# An antibody Fv against an Aquificota molybdopterin synthase sulfur carrier subunit

The site on this target, the molybdopterin synthase sulfur carrier subunit from Aquificota, mixes very different kinds of chemistry. A hydrophobic patch on its strands lies between an acidic loop and a region bearing lysines. A binder has to cover the nonpolar surface while finding partners for the polar groups it displaces from water. All structures and binding changes described here came from computational prediction, and none was measured in the lab.

Target sequence: MKVKVLYFSSLKDRIKKSQEVIDIKEKTTVGEFIKILKERYPELEKNFDNVMIAVNEEYASSDQVLKEGDTVAIIPPVSGG

Starting Fv: VH: QVQLQQPGTDLVKPGASVKLSCKASGYSSTFVVIHWVKQRPGQGLEWIGNIWMDIGYSNQNEKFKNKATLTVDKSSSTAYMHLSSLTSEDSAVYYCAISVKKQKYWGQGTTLTVSS VL: DIVMTQSQKFMSTSVGDRVSVTCKASQNVVNFFAWYQQKPGQSPKALIYSANKRSSGVPDRFTGSGSGTDFTLTISDVQSEDLTEYFCEQSLSEPSTFGGGTKLEIK

Structure prediction before any mutation:
Amino acid sequence: MKVKVLYFSSLKDRIKKSQEVIDIKEKTTVGEFIKILKERYPELEKNFDNVMIAVNEEYASSDQVLKEGDTVAIIPPVSGG
Amino acid sequence: QVQLQQPGTDLVKPGASVKLSCKASGYSSTFVVIHWVKQRPGQGLEWIGNIWMDIGYSNQNEKFKNKATLTVDKSSSTAYMHLSSLTSEDSAVYYCAISVKKQKYWGQGTTLTVSS
Amino acid sequence: DIVMTQSQKFMSTSVGDRVSVTCKASQNVVNFFAWYQQKPGQSPKALIYSANKRSSGVPDRFTGSGSGTDFTLTISDVQSEDLTEYFCEQSLSEPSTFGGGTKLEIK
């Protein structure tokens, strides 16, 4: 199944893409998807440890199962609070 | 219910700049994405770009990279589009639309007229 | 850019009929695809998102189908208020792009 991933700020700059489509197995969780991204970009492993994940504009837990056509936003920490 | 408020019209002279606004209300999602779309008769609908209200990150159609600048004011839930160096080709209806849980809600649009 | 083609600019139909509006994408857009309705002087209204999911408040007579490159909006039991213009959109790749529109007309 296919999902779209969005990259922001430092991740976007280092990956050189704002977005991409990734083919994954059905019933892949958000946590498993992050592992796939770490394998795809091993130089960014620690960057992917420190992100918030949104699926279709909502916060997602690592246990959430992804669906065909989901948009997964990888949001690095922003300063402030 | 989700609502987007845009000014109805604006009349400006060639060479000027304008800042169009889009105030969003009635949403409850954590992240809000505001899209901007241009509509001219005979040109159809053109996506200008989007902006994530919560983080201020934007993406733009390369066609508009030197024409439009997208910003947000999170405290007022308002997105802005600044259009510079206006020509008659910028005369159009400009819509904002909000993406919430994959669904799009459209504002009523601002009719911009660029005329000497 | 991904080109969205609505090959029929005008379609004639009657109240009570079943009509299908088609849209072809120049590349596979998966299900990152939507249908909109636009009445004269009004903003677009979302009908279908994710290729086949009906937006909130949209009557059951509107059905989206297809995936990849070939998409169809079907209107069963056409009503007089449905005799207006319909646009497709892909949102897989930036820039998002729209079809040229299809106007449904009486008769």

Residues are numbered sequentially along each chain, without an antibody numbering scheme. In the starting model, heavy F31, W52, I55 and Y57 lay over the hydrophobic patch, which includes target L6, F8, A73 and I75. Heavy T30, F31, V33 and K102 met the target loop from N56 to Y59, while the light chain reached target K2, K4, Q19 and G69. Each step was built on the best design so far, and its mutations were carried forward only if the prediction improved.

## The rim of the interface and the acidic loop

Step 1 was heavy S29->F/light S93->L, predicted to be an affinity-neutral change. Heavy S29, in CDR-H1, had only grazed target E57 and E58, and the phenylalanine found no lasting partner. Light position 93, in CDR-L3, brushed target Q19 with either side chain. Elsewhere, heavy K101 gained a salt bridge to target E58, and light L92 lost its backbone hydrogen bond to target Q19. The added hydrophobic bulk apparently had little to cover at these peripheral positions.

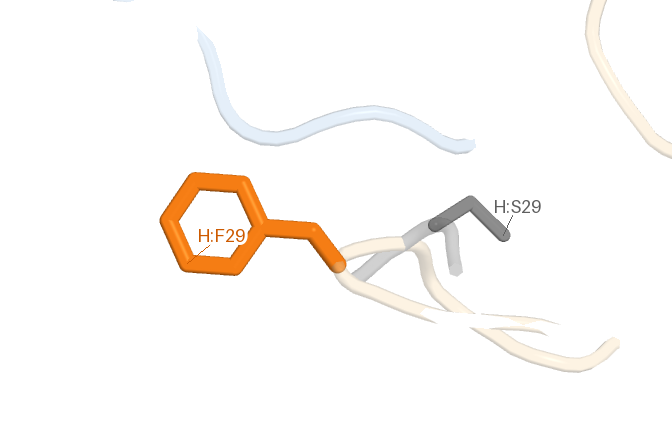
Heavy S29->F, with the old binder laid onto the new pose, the old side chain gray and the new one orange; target residues, blue in the close-ups, are too distant to be drawn here. Throughout, dashed lines are the polar contacts of just the one model drawn; the text follows the consensus of the predictions, so the two can differ.

Step 2 introduced heavy S99->P in CDR-H3, and predicted binding resembled that of the best design so far. Proline rested against target E57, which serine had scarcely reached. Heavy T30 picked up hydrogen bonds to target E58, while heavy K102 lost its bond to the backbone of target G69. The compact ring seemed to fit, with gains and losses roughly cancelling.

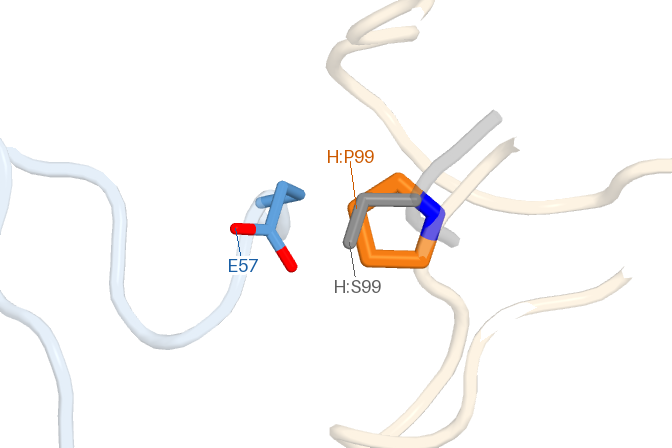
Heavy S99->P beside target E57.

In step 3, modeling suggested that the binder retained its affinity upon heavy S29->I/light F32->I/light S91->A. Heavy I29 made no persistent contact. In CDR-L1, isoleucine at light 32 kept the contact with target G69 but lost the one with target K4, and light A91 lacked the backbone hydrogen bond that S91 had made to that lysine. The heavy chain also shifted, with V32 taking over from F31 against target E57 and Y59. This rearrangement may have offset the looser hold on target K4.

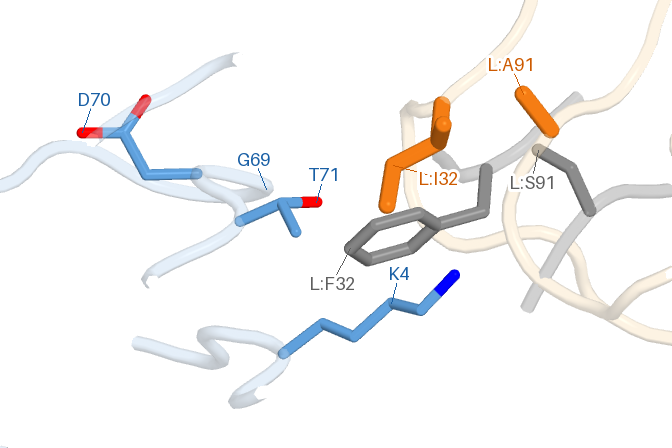
Light F32->I/light S91->A with target K4, G69, D70 and T71.

## The hydrophobic patch

With heavy F31->N/heavy Y57->E/heavy K102->Q, in step 4, the binder likely ranked far below the best design so far. The variant could not be placed on the target with confidence, so only the original contacts can be described. Heavy F31 had nestled among target A54, E57, Y59 and I75, with a backbone hydrogen bond to target E57. Heavy Y57 had covered target F8, and heavy K102 had engaged target N56 and G69. Putting a small polar amide in place of the central phenyl ring is a plausible cause, but the three mutations were not separated.

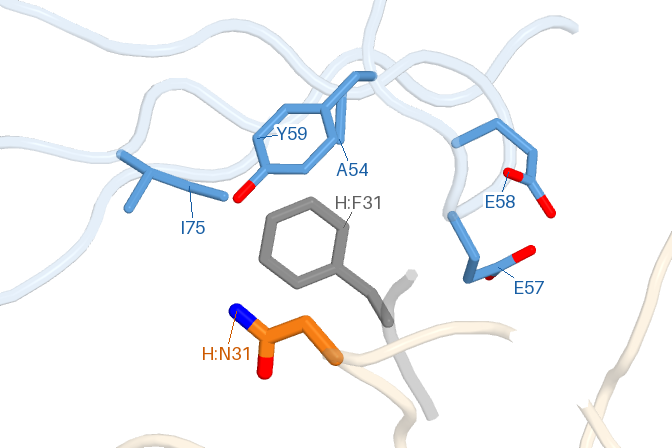
Heavy F31->N, with the variant laid onto the earlier design's pose, among target A54, E57, E58, Y59 and I75.

Step 5, heavy W52->Y in CDR-H2, was predicted to enhance affinity and was carried forward. Tryptophan had covered target L6, F8 and A73, whereas tyrosine covered just L6 and F8. Heavy F31 now extended onto target F8 and A73, and heavy D54 gained a hydrogen bond to target Y59. The smaller aromatic probably let its neighbor settle more fully into the patch, a reminder that a residue can give up a contact and still benefit the interface.

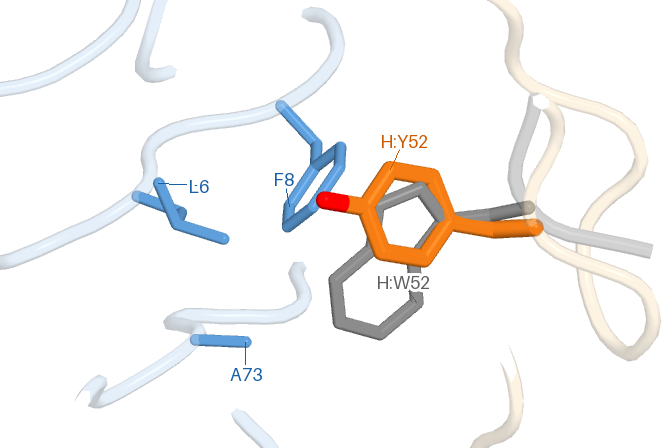
Heavy W52->Y with target L6, F8 and A73.

## The loop from target N56 to Y59

Step 6 combined heavy S99->Y/light S93->L, and computed binding trailed the best design so far by a wide margin. Serine and tyrosine at heavy 99 both lay against target E57, and light L93 made fuller contact with target Q19 than serine had. However, heavy F31 withdrew from target F8 and A73, and heavy K102 lost its backbone hydrogen bond to target E57. Since light L93 had been tolerated in step 1, suspicion falls on the bulky tyrosine, although it was not tested alone.

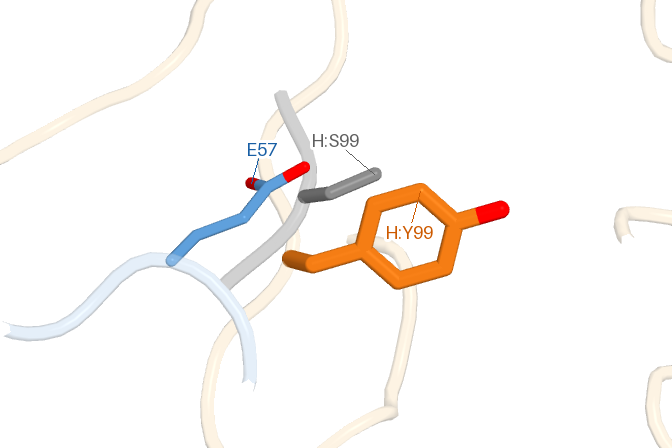
Heavy S99->Y next to target E57.

Upon heavy T30->P, in step 7, the modeled binder lost affinity. This CDR-H1 threonine had hydrogen-bonded through its backbone to target E58 and had also bonded to the backbone of target Y59. Proline kept only the packing against target Y59. With neither a hydroxyl nor a backbone NH, it is poorly equipped to pair with a polar loop, which likely explains the loss.

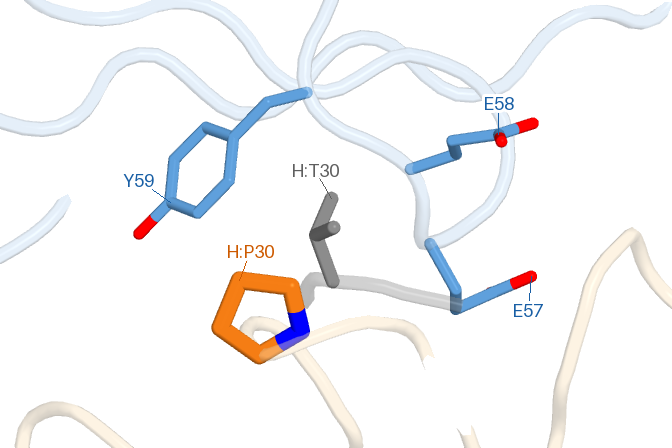
Heavy T30->P alongside target E57, E58 and Y59.

With heavy K101->H/heavy K102->Q, step 8 likely ranked above the best design so far and replaced it. Both CDR-H3 positions kept their backbone hydrogen bonds to target E57. Histidine added a hydrogen bond to target E58 and a backbone-to-backbone bond with target N56. Glutamine preserved the link to the target G69 backbone and hydrogen-bonded to target N56, against which lysine had merely packed.

Lysines might seem natural partners for an acidic loop, yet neither had formed a salt bridge in the preceding design. Shorter side chains able to both donate and accept hydrogen bonds appeared to fit better, though the credit belongs to the pair. Glutamine's presence here also made it a less likely culprit in step 4.

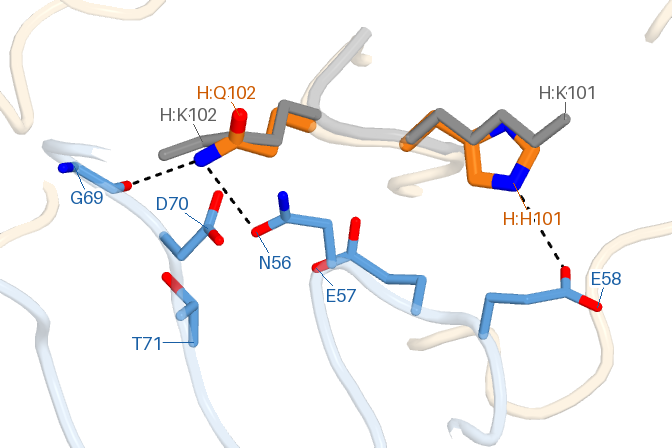
Heavy K101->H/heavy K102->Q with target N56, E57, E58, G69, D70 and T71.

## The lysine-bearing flanks

Step 9, light V30->D in CDR-L1, was predicted to reduce affinity. Valine had packed against target K2, and aspartate kept that contact while adding a salt bridge. Across the interface, heavy I55 came off target I75 and heavy T30 gained a backbone bond to target E57. The contacts do not clearly explain the result. An exposed salt bridge may not repay the cost of desolvating a carboxylate, particularly with target E68 nearby.

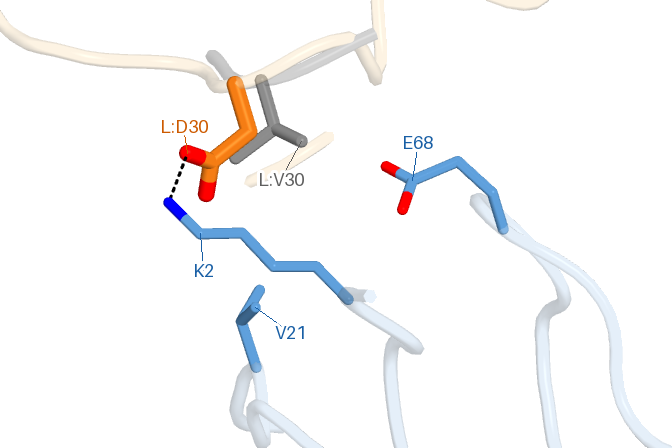
Light V30->D with target K2, V21 and E68.

In step 10, predicted binding by light K53->R matched that of the best design so far. Neither side chain at this CDR-L2 position held a contact with the target, so exchanging one positive charge for another had little to act on.

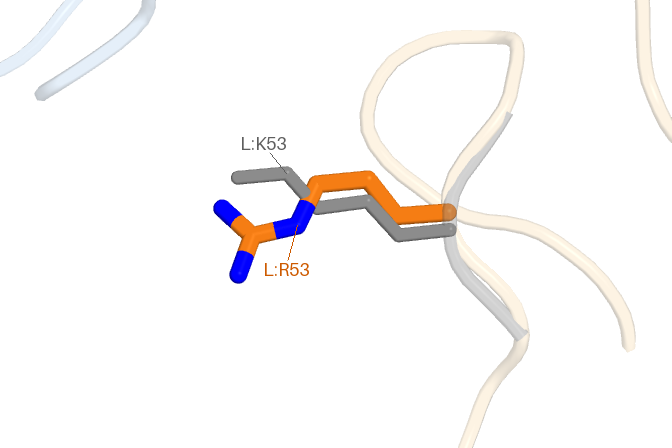
Light K53->R, with no target residue near enough to be drawn.

Modeling of step 11, heavy T30->P/heavy Y57->E/light N31->V, suggested a loss of affinity. Proline again removed the hydrogen bonds to target E58 and Y59, and heavy F31 lost its hold on target E57. In CDR-H2, glutamate at heavy 57 stayed against target F8 and S9 and formed hydrogen bonds with S9, but lacked tyrosine's bond to target K12. Light 31 only skimmed target E68 and G69 in either form. Because proline had been unfavorable alone, this result said little against the other two mutations.

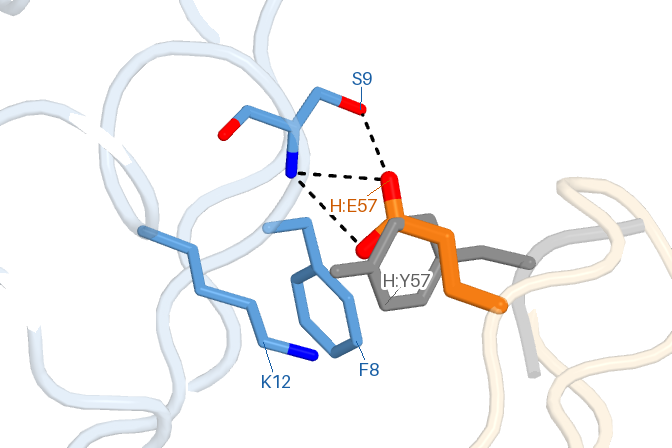
Heavy Y57->E with target F8, S9 and K12.

With light F32->Y, step 12 likely ranked alongside the best design so far. The ring remained against target K4 and G69, and the new hydroxyl brought hydrogen bonds to the backbone of target K4, G69 and D70. These probably replaced bonds to water of similar value, leaving no net gain.

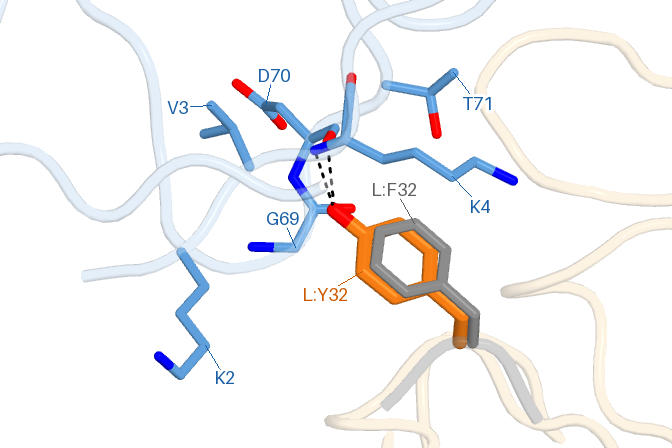
Light F32->Y with target K2, V3, K4, G69, D70 and T71.

## The heavy chain around target E57

Step 13, heavy S99->N, was predicted to reduce affinity sharply. Asparagine kept serine's packing against target E57 and even added a hydrogen bond to it. CDR-H1 rearranged, however: heavy T30 left target E58 and altered its bonding to target Y59, while heavy V32 paired with the backbone of target E57. Together with the tolerated proline and the suspect tyrosine, this suggested a tight space in which a side chain that projects farther disturbs the neighboring loop.

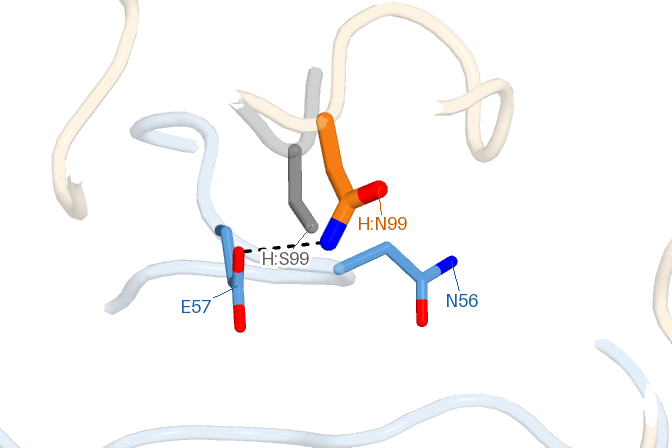
Heavy S99->N, with the old binder laid onto the new pose, near target N56 and E57.

In step 14, expected binding by heavy T30->P/light N31->V/light E94->T fell short of the best design so far. The light-chain positions stayed marginal, with 31 near target E68 and G69 and 94 near target Q19. Proline once more lost threonine's hydrogen bonds to the acidic loop. Heavy F31 also lost its backbone pairing with target E57, and heavy D54 and I55 slipped off target Y59 and I75, respectively. The pattern was consistent with proline being the main liability.

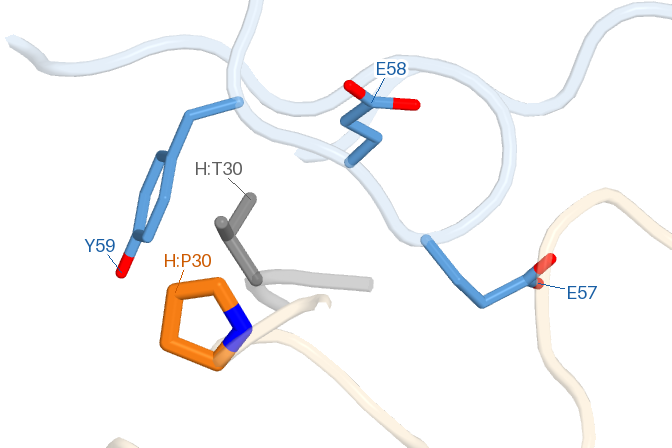
Heavy T30->P beside target E57, E58 and Y59.

## Target S9, K12 and Q19

Upon heavy Y57->E/light L92->V/light S96->Y, in step 15, the modeled binder gained affinity and became the best design so far. Heavy E57 packed against target F8 and hydrogen-bonded to both the side chain and backbone of target S9. This time it also formed a salt bridge with target K12, which gained a further bond from the backbone of heavy S58.

In CDR-L3, light V92 preserved leucine's backbone bond to target Q19. Light Y96 reached across a gap that serine had not spanned, packing against target Q19 and hydrogen-bonding to it. Either the glutamate or the tyrosine could account for the gain, and no variant isolated them.

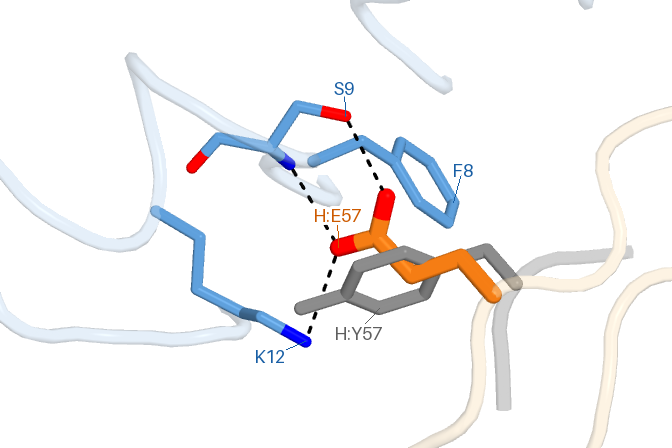
Heavy Y57->E with target F8, S9 and K12.

With heavy E57->W/heavy S99->Y/heavy Q102->H, step 16 likely ranked below the best design so far. Tryptophan spread over target F8, S9 and P76 but gave up the bonds to S9 and the salt bridge to target K12. Heavy Y99 again put bulk against target E57. Heavy H102 made only glancing contact with target N56 and E57, losing glutamine's hydrogen bonds, and heavy H101 lost its backbone pairing with target N56. Any of the three mutations could have contributed.

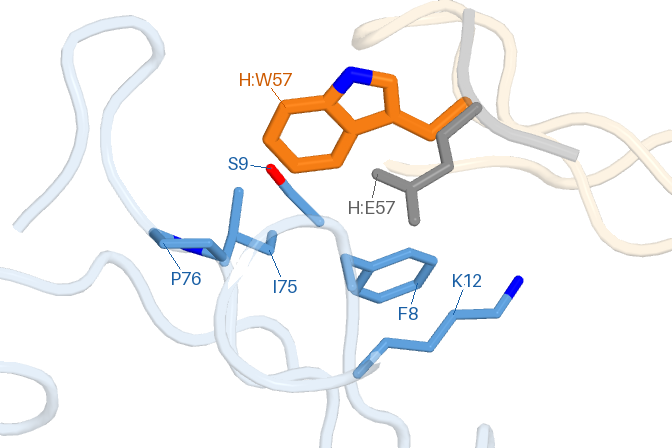
Heavy E57->W with target F8, S9, K12, I75 and P76.

## What this target wants from a binder

The best design overall came from step 15 and carried heavy W52->Y/heavy Y57->E/heavy K101->H/heavy K102->Q/light L92->V/light S96->Y. It was predicted to bind far better than the starting Fv, with a confidently modeled interface.

Final Fv: VH: QVQLQQPGTDLVKPGASVKLSCKASGYSSTFVVIHWVKQRPGQGLEWIGNIYMDIGESNQNEKFKNKATLTVDKSSSTAYMHLSSLTSEDSAVYYCAISVHQQKYWGQGTTLTVSS VL: DIVMTQSQKFMSTSVGDRVSVTCKASQNVVNFFAWYQQKPGQSPKALIYSANKRSSGVPDRFTGSGSGTDFTLTISDVQSEDLTEYFCEQSVSEPYTFGGGTKLEIK

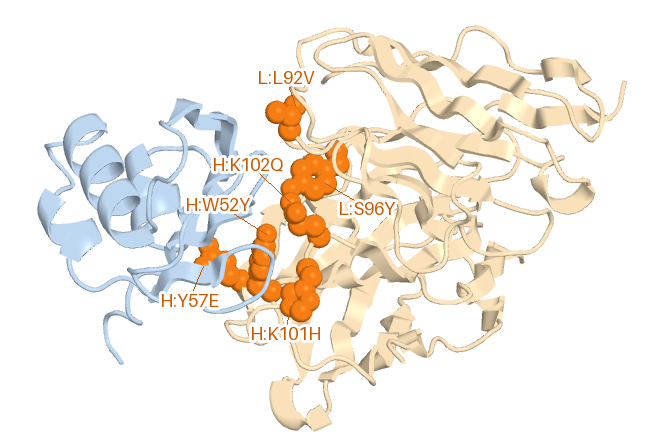
The whole final complex, with the target pale blue, the binder pale orange and the side chains that differ from the start shown as orange spheres.

The predictions favored aromatic rings sized to share the hydrophobic patch: phenylalanine at heavy 31 over target F8, A54, A73 and I75, and tyrosine in preference to tryptophan at heavy 52 over target L6 and F8. At the loop from target N56 to Y59, they favored hydrogen bonding, much of it through the backbone, with threonine at heavy 30, the histidine and glutamine pair at heavy 101 and 102, and a compact residue at heavy 99. On the flanks, the preferred combination set glutamate at heavy 57 against target S9 and K12, and tyrosine at light 96 against target Q19.

The predictions argued against proline at heavy 30, asparagine and probably tyrosine at heavy 99, aspartate in place of valine at light 30, and, less certainly, a polar replacement for heavy F31. Changes at heavy 29 and light 32, 53 and 93 showed no benefit. An added hydrogen bond or salt bridge was not enough by itself, and the favored designs were those that kept heavy F31 seated in the patch and both CDR-H1 and CDR-H3 paired with the acidic loop.